Side-chain changes in a minibinder against a streptococcal DUF2785 protein

The target, a DUF2785 domain-containing protein from Streptococcus: MQSQKLNVLQRVLRDKFLLQGLGVPNSNTVLNRSFTALLLALLLEDSNNKSWISEEDQIKIMNQAFSWLIDEPDFRGFDEELGWIHAFAHGADLLTEIVKMKCFSKDDSLKILTIIKRVMITDDILTLNG

The starting minibinder, 94 residues long: SVADLLLRVFGFDDDEDEDELPVAVRVRDDGDESDAVLRFRLDGGISLISVHVDADSELTVDVEYRRRPPSYLTVSLTNAIVAVIERYHELENQ

In silico complex, binder last:
């Protein structure tokens, strides 16, 4: 068992770091959410290969990710003040690993595609420099 | 089916002008008797998700963008789109 990885996961899920500061205007908290998404994607990728995250915790990851991505307003890639933000890139990588979970369902697919549609249709994402 | 899923999320009502919607998906079946080709077109942003199902229920997913997303996002977004479509197809065949 990868006990340090499990301890990190439990803190992230308990304290809902993926949702930290969501809805607060002009906040730098998007950096924390984005880093958390990157971390969760790496942990879930590892677990999808090694099966160490419980089904209960996998469902928590998925539910927190959905709650985050439905409401995340920050579509920036690089910002001169904040650096690399990449929230939706890390979010998409997290969704890719969520899809691979054995407990993933057809109904969950609908939720993921709804998030993808939101990203694809927003004018803010289409006007950002790549 | 994958086509029904994509139409449900990205499609529109027959009463609406497809060209005026910010997002529209058009499902087309133009395959031979052994194949079906489903093409989806998104307006207002990312243009096309093409899904191909052949006679053996093998799925091919192609994502084409009418307006390309920023480079930092393109790979991750494309991977997520392909993954969820392939996974849905897999789950339907269980």
């Amino acid at each position: 068992m990868q006990s340090q990885k499990l301890n990190v996961l439990q803190r992230v899920l308990r304290d809902k770091f993926l949702l930290q500061g969501l809805g607060v205007p002009n906040s730098n908290t998007v950096l924390n959410r984005s880093f958390t998404a990157l971390l969760l994607a790496l942990l879930l990728e590892d677990s999808n290969n090694k099966s160490w995250i419980s089904e209960e915790d996998q469902i928590k990851i998925m539910n927190q990710a959905f709650s985050w991505l439905i409401d995340e307003p920050d579509f920036r890639g690089f910002d001169e003040e904040l650096g690399w933000i990449h929230a939706f890139a890390h979010g998409a990588d997290l969704l890719t690993e969520i899809v691979k979970m054995k407990c993933f369902s057809k109904d969950d697919s609908l939720k993921i595609l709804t998030i993808i549609k939101r990203v694809m249709i927003t004018d803010d994402i289409l006007t950002l420099n790549g | 089916s994958v086509a029904d899923l994509l139409l449900r999320v990205f499609g529109f009502d027959d009463d609406e002008d497809e060209d005026e919607l910010p997002v529209a998906v058009r499902v087309r079946d133009d395959g031979d008797e052994s194949d079906a080709v489903l093409r989806f077109r998104l307006d207002g942003g990312i243009s096309l998700i093409s899904v191909h199902v052949d006679a053996d229920s093998e799925l091919t997913v192609d994502v084409e963008y009418r307006r390309r997303p920023p480079s930092y996002l393109t790979v991750s977004l494309t991977n997520a789109i392909v993954a969820v479509i392939e996974r849905y197809h897999e789950l339907e065949n269980q």

The site is mostly helical. The binder's second helix lies along a largely nonpolar surface that includes target Phe88, Ala92, Val99 and Ile116, while its first helix meets target Leu110, Leu113 and Lys117. All structures and binding outcomes here are computed by a model, not measured. Each step makes one change to the parent, the best design so far.

Problem. Binder Leu77, in the second helix, rests against target Ile116 and Met120. What does moving its branch point with L77I do?

Solution. Predicted binding is about the same, so the parent stays. Ile77 keeps target Met120 and trades Ile116 for Phe88, perhaps an even exchange.

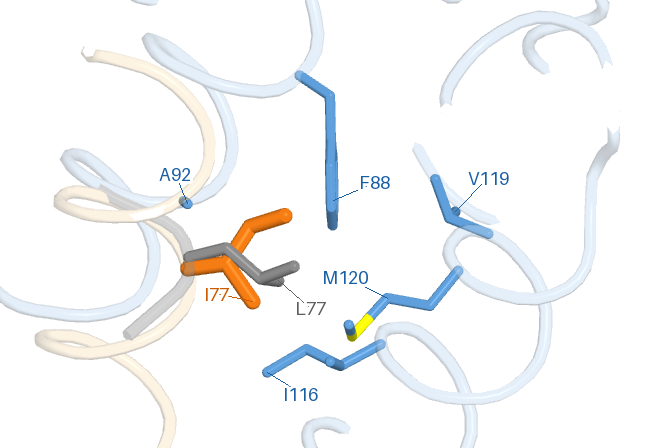
L77I near target Phe88, Ile116 and Met120, with the old side chain gray, the new one orange and target residues blue. Each close-up shows one of several predicted models, with close polar atoms joined by dashes; the description keeps to bonds found in a majority of the models.

Problem. Farther along that helix, binder Tyr88 touches target Lys106 and Ser109. What happens when Y88F removes its hydroxyl?

Solution. The design is a better predicted binder and becomes the parent. The ring keeps both partners, and elsewhere binder Phe40 replaces Leu42 against target Met120. Shedding a partly buried polar group may help, though the contacts do not settle this.

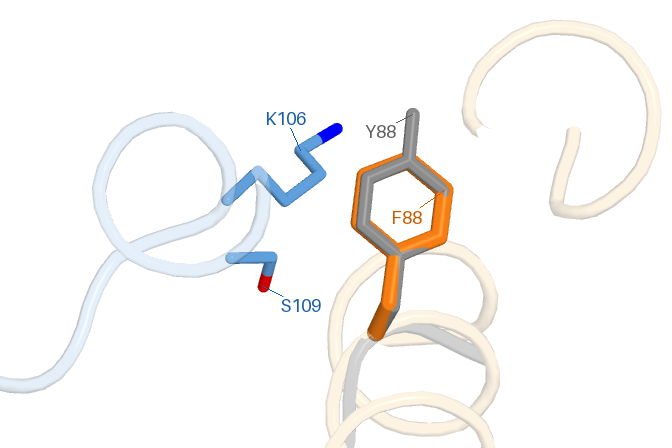
Y88F beside target Lys106 and Ser109.

Problem. Next door, binder Arg87 lies against target Val99 and Phe104 and hydrogen-bonds to the backbone of Val99 and Met101. How does R87V fare?

Solution. By the model, it is less likely to bind. Valine retains the packing but cannot make those hydrogen bonds, which probably accounts for the drop.

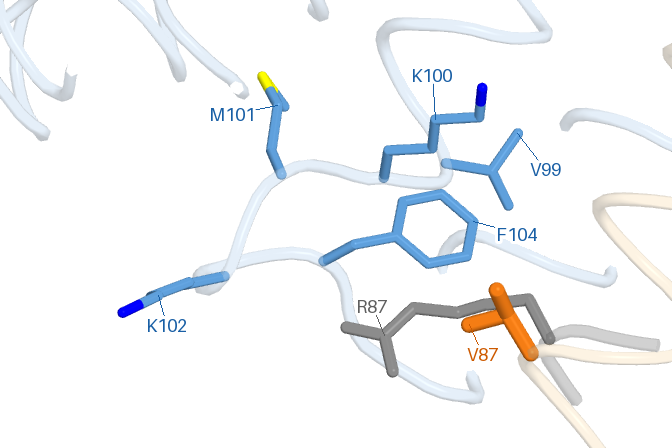
R87V with target Val99, Met101 and Phe104.

Problem. In the first helix, binder Phe10 contacts target Leu113 and Lys117. What follows from F10L?

Solution. A poorer predicted binder results. Leu10 touches only target Lys117, and although binder Leu6 picks up Leu113, the broader ring seems to cover this patch better.

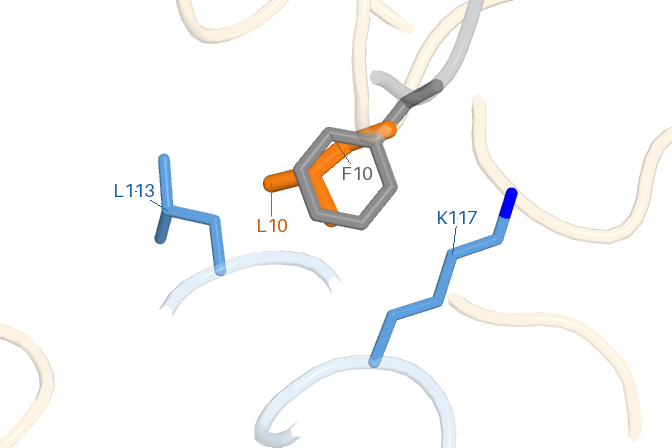
F10L next to target Leu113 and Lys117.

Problem. Midway along the second helix, binder Ala80 sits on target Ala92, with a backbone hydrogen bond to Thr96. What does the larger side chain of A80Y bring?

Solution. The design is far less likely to bind, by the model. Tyr80 meets target Leu95 and Ile116 instead, and the binder shifts on the target. The original arrangement probably has no room for a ring.

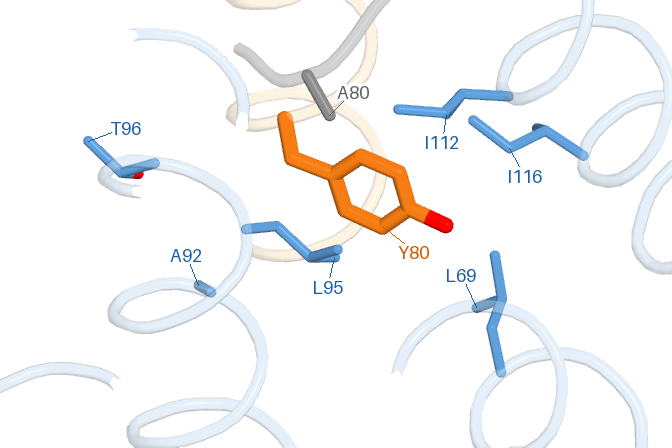
A80Y among target Ala92, Leu95, Thr96 and Ile116.

Problem. Early in the same helix, binder Leu73 touches target Phe88, Ala89 and Ile125. How does L73V compare?

Solution. It is a poorer predicted binder. Val73 gives up those partners for target Ile85, suggesting that valine is too short to fill this nonpolar space.

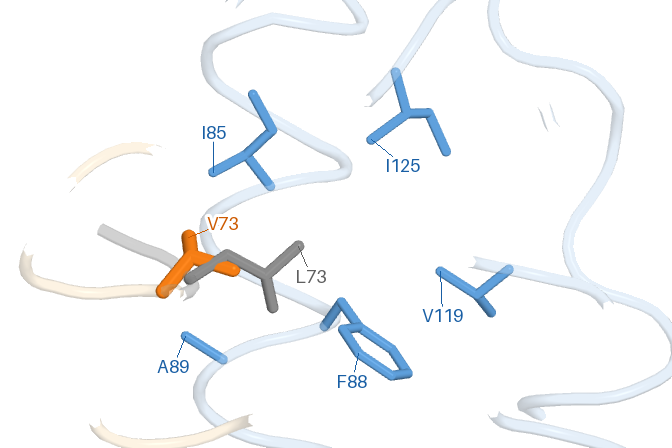
L73V with target Ile85, Phe88, Ala89 and Ile125.

Problem. Binder Asn79, also in the second helix, only grazes target Thr96. Does the longer, nonpolar side chain of N79M make a difference?

Solution. The model finds this design less likely to bind. Met79 still just brushes Thr96, so the local contacts do not explain the decline.

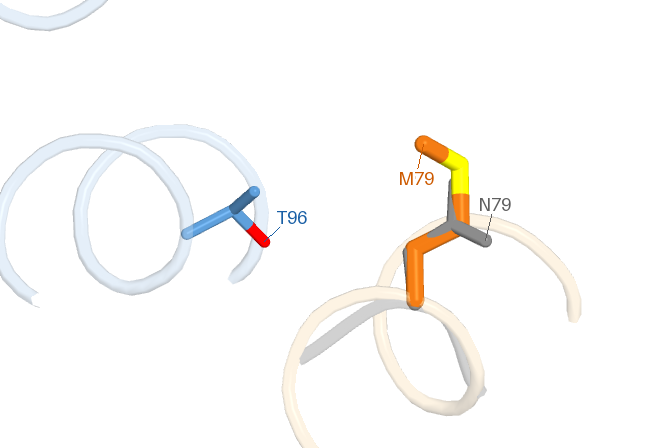
N79M near target Thr96.

Problem. A turn earlier, binder Ser76 touches target Ala89 and hydrogen-bonds to Asp93. What if S76R places a positive charge here?

Solution. The variant is a poorer predicted binder. Arg76 keeps Ala89 and forms a salt bridge with Asp93, but binder Ala80 loses target Ala92. The charge pair may not repay the disturbed packing.

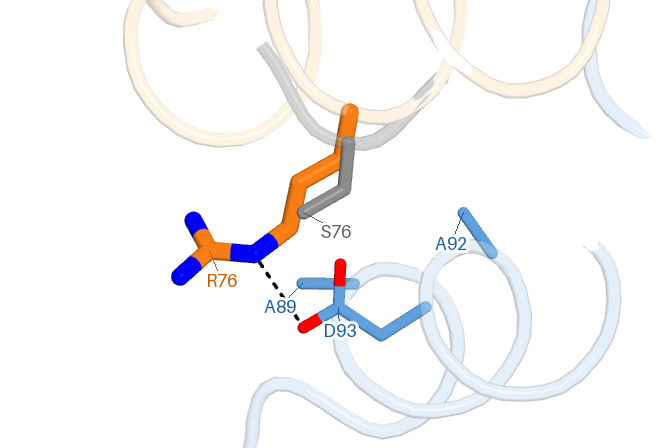
S76R beside target Ala89, Ala92 and Asp93.

Problem. The parent still has Ser76 against target Ala89 and Asp93. What about an aromatic ring, with S76Y?

Solution. This design is about as likely to bind, by the model, and serine stays. Tyr76 touches Ala89 without the hydrogen bond. New contacts elsewhere, including binder Leu77 with target Phe88, may compensate.

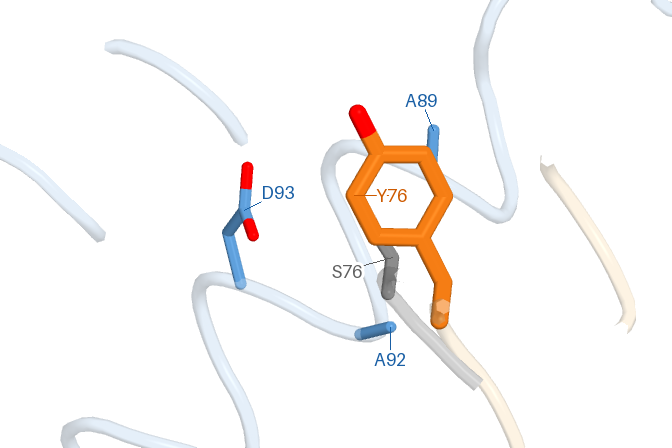
S76Y beside target Ala89, Ala92 and Asp93.

Problem. Binder Pro22, in a loop, has only a glancing contact with target Ile121. What does P22I do?

Solution. It makes a poorer predicted binder. Ile22 finds no lasting partner, and binder Phe40 loses target Met120. Proline's rigid ring may hold this region in shape.

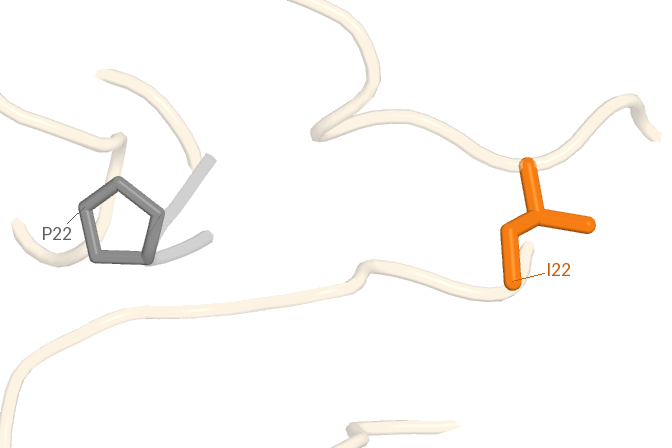
P22I, with the old binder overlaid on the new pose and no target residue close enough to draw.

Problem. Binder Val23, in the first strand, lightly brushes target Lys117 and Ile121. How does a negative charge, V23E, fare near that lysine?

Solution. Binding is less likely, by the model. Glu23 makes no stable target contact, and binder Phe40 again leaves target Met120. Valine, which favors strands, may support the local structure better.

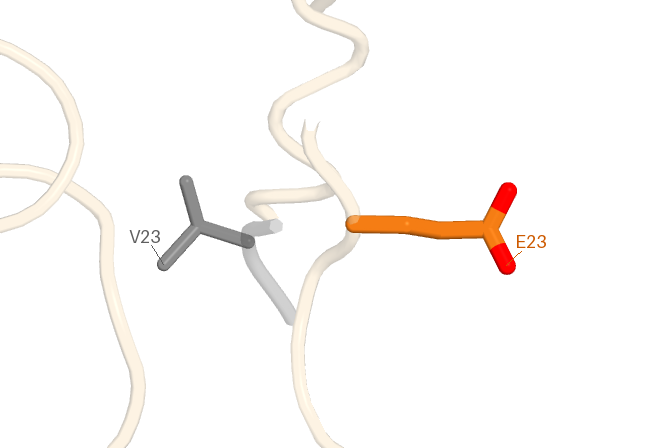
V23E, with the old binder superimposed on the new pose and no target residue in drawing range.

Problem. Near the end of the second helix, the parent's Glu92 scarcely reaches target Lys106. What comes of E92M?

Solution. The design is a poorer predicted binder, even though Met92 settles against Lys106. Glutamate's attraction to the lysine, which needs no close contact, may be worth more.

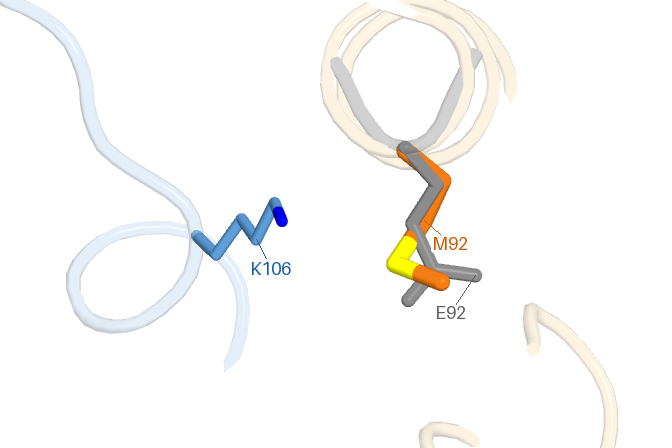
E92M next to target Lys106.

Problem. In the parent, which carries only Y88F, binder Leu77 touches target Val119 and Met120. What does L77I do in this setting?

Solution. The design is more likely to bind, by the model, and becomes the parent. Ile77 nestles against target Phe88, Ala92 and Ile116, while binder Tyr72 gains a hydrogen bond to target Asp93. Since this change was neutral earlier, its value seems to depend on how the rest of the helix sits.

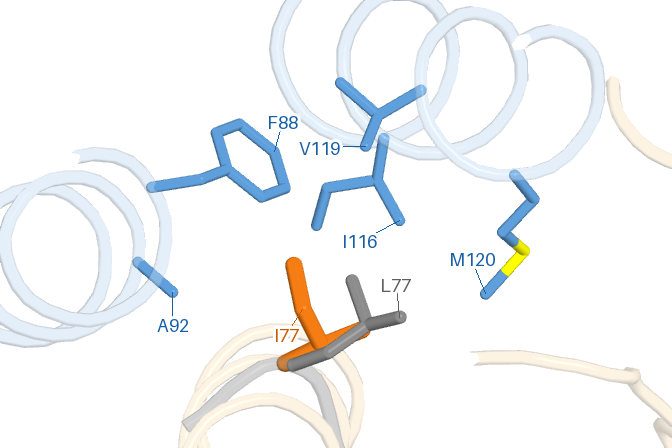
L77I among target Phe88, Ala92, Ile116, Val119 and Met120.

Problem. Binder Phe40, in the second strand, leans on target Met120. What happens when F40Y adds a hydroxyl?

Solution. The result is a far poorer predicted binder. Tyr40 has no consistent target contact, binder Val23 also loses Met120, and the hydrogen bond from binder Tyr72 disappears. The hydroxyl may be hard to accommodate in these nonpolar surroundings.

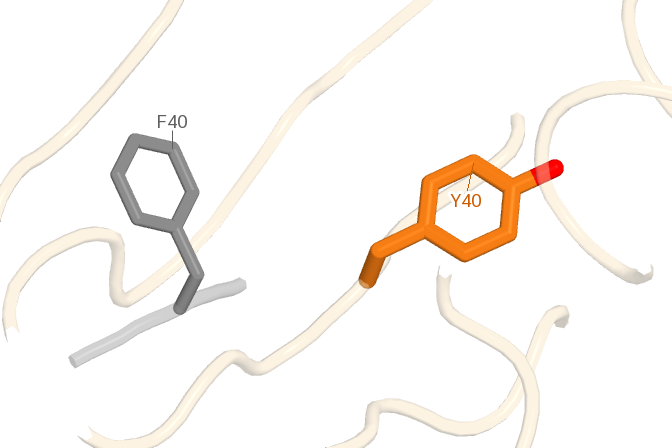
F40Y, with the old binder overlaid on the new pose and no target residue near enough to show.

Problem. Binder Ser76 still touches target Ala89 and bonds to Asp93. How does the largest side chain fare, with S76W?

Solution. By the model, the design is less likely to bind. Trp76 spreads across target Phe88, Ala89, Ala92 and Asp93, but binder positions 72 and 76 both lose their hydrogen bonds to Asp93. Tyrosine was tolerated in the earlier parent, so disturbed neighbors are a likelier cause than bulk alone.

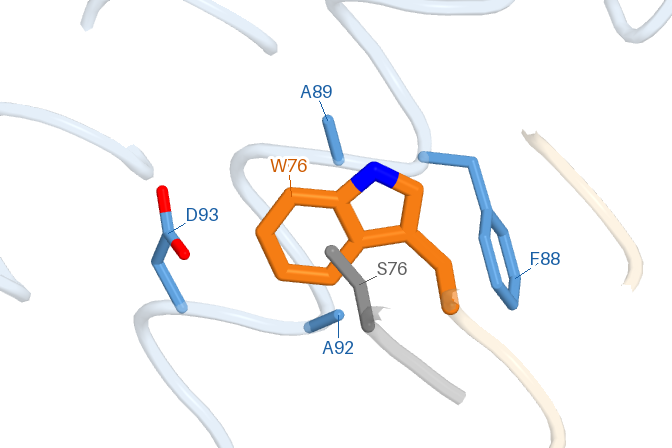
S76W with target Phe88, Ala89, Ala92 and Asp93.

Problem. In the current parent, the loop residue Pro22 rests on target Ile121 and Asp124. What does a small polar replacement, P22S, do?

Solution. It gives a far poorer predicted binder. Ser22 holds no target contact and binder Val23 loses target Met120, although binder Leu21 reaches Ile121. Both a nonpolar and a polar replacement fall short, which suggests that proline's shape matters.

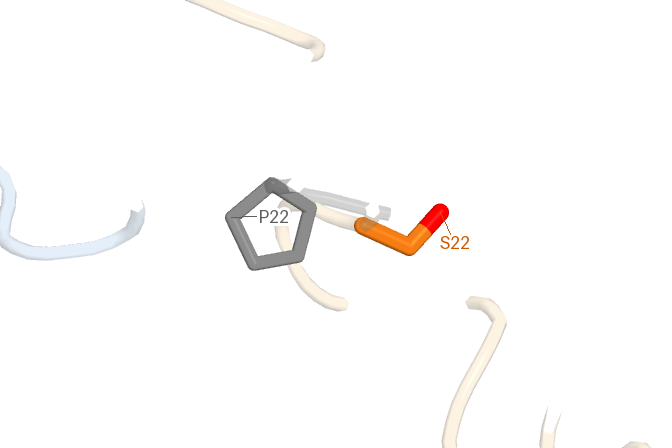
P22S, with the old binder superimposed on the new pose and no target residue close enough to draw.

The best design overall carries Y88F and L77I and is a far better predicted binder than the start, with an interface the model is confident in.

Its sequence: SVADLLLRVFGFDDDEDEDELPVAVRVRDDGDESDAVLRFRLDGGISLISVHVDADSELTVDVEYRRRPPSYLTVSITNAIVAVIERFHELENQ

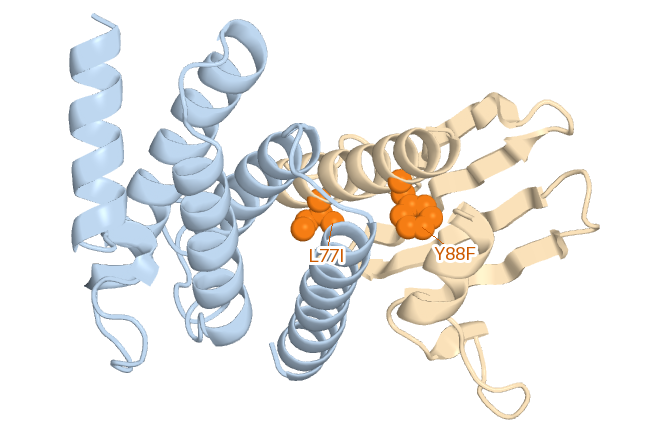
The final complex, with the target pale blue, the binder pale orange and the side chains changed by L77I and Y88F as orange spheres.

What does this target want from a binder? The predictions favor a helix with closely fitted nonpolar side chains: Leu73 for reach, Ile77 against target Phe88, Ala92 and Ile116, a small Ala80, and phenylalanine at binder position 88. Polar groups flank this core, with binder Tyr72 and Ser76 bonding to target Asp93, binder Arg87 bonding to the target backbone, and binder Glu92 near target Lys106. Beyond that helix, they favor binder Phe10 over target Leu113, binder Val23 and Phe40 on target Met120, and a rigid Pro22 in the binder's loop.

In the binder, the predictions argue against a large ring at 80, smaller side chains at 10, 73 or 87, a hydroxyl at 40, an acid at 23, and replacing Pro22. They also disfavor methionine at 79 or 92 and arginine or tryptophan at 76, even where these add contacts.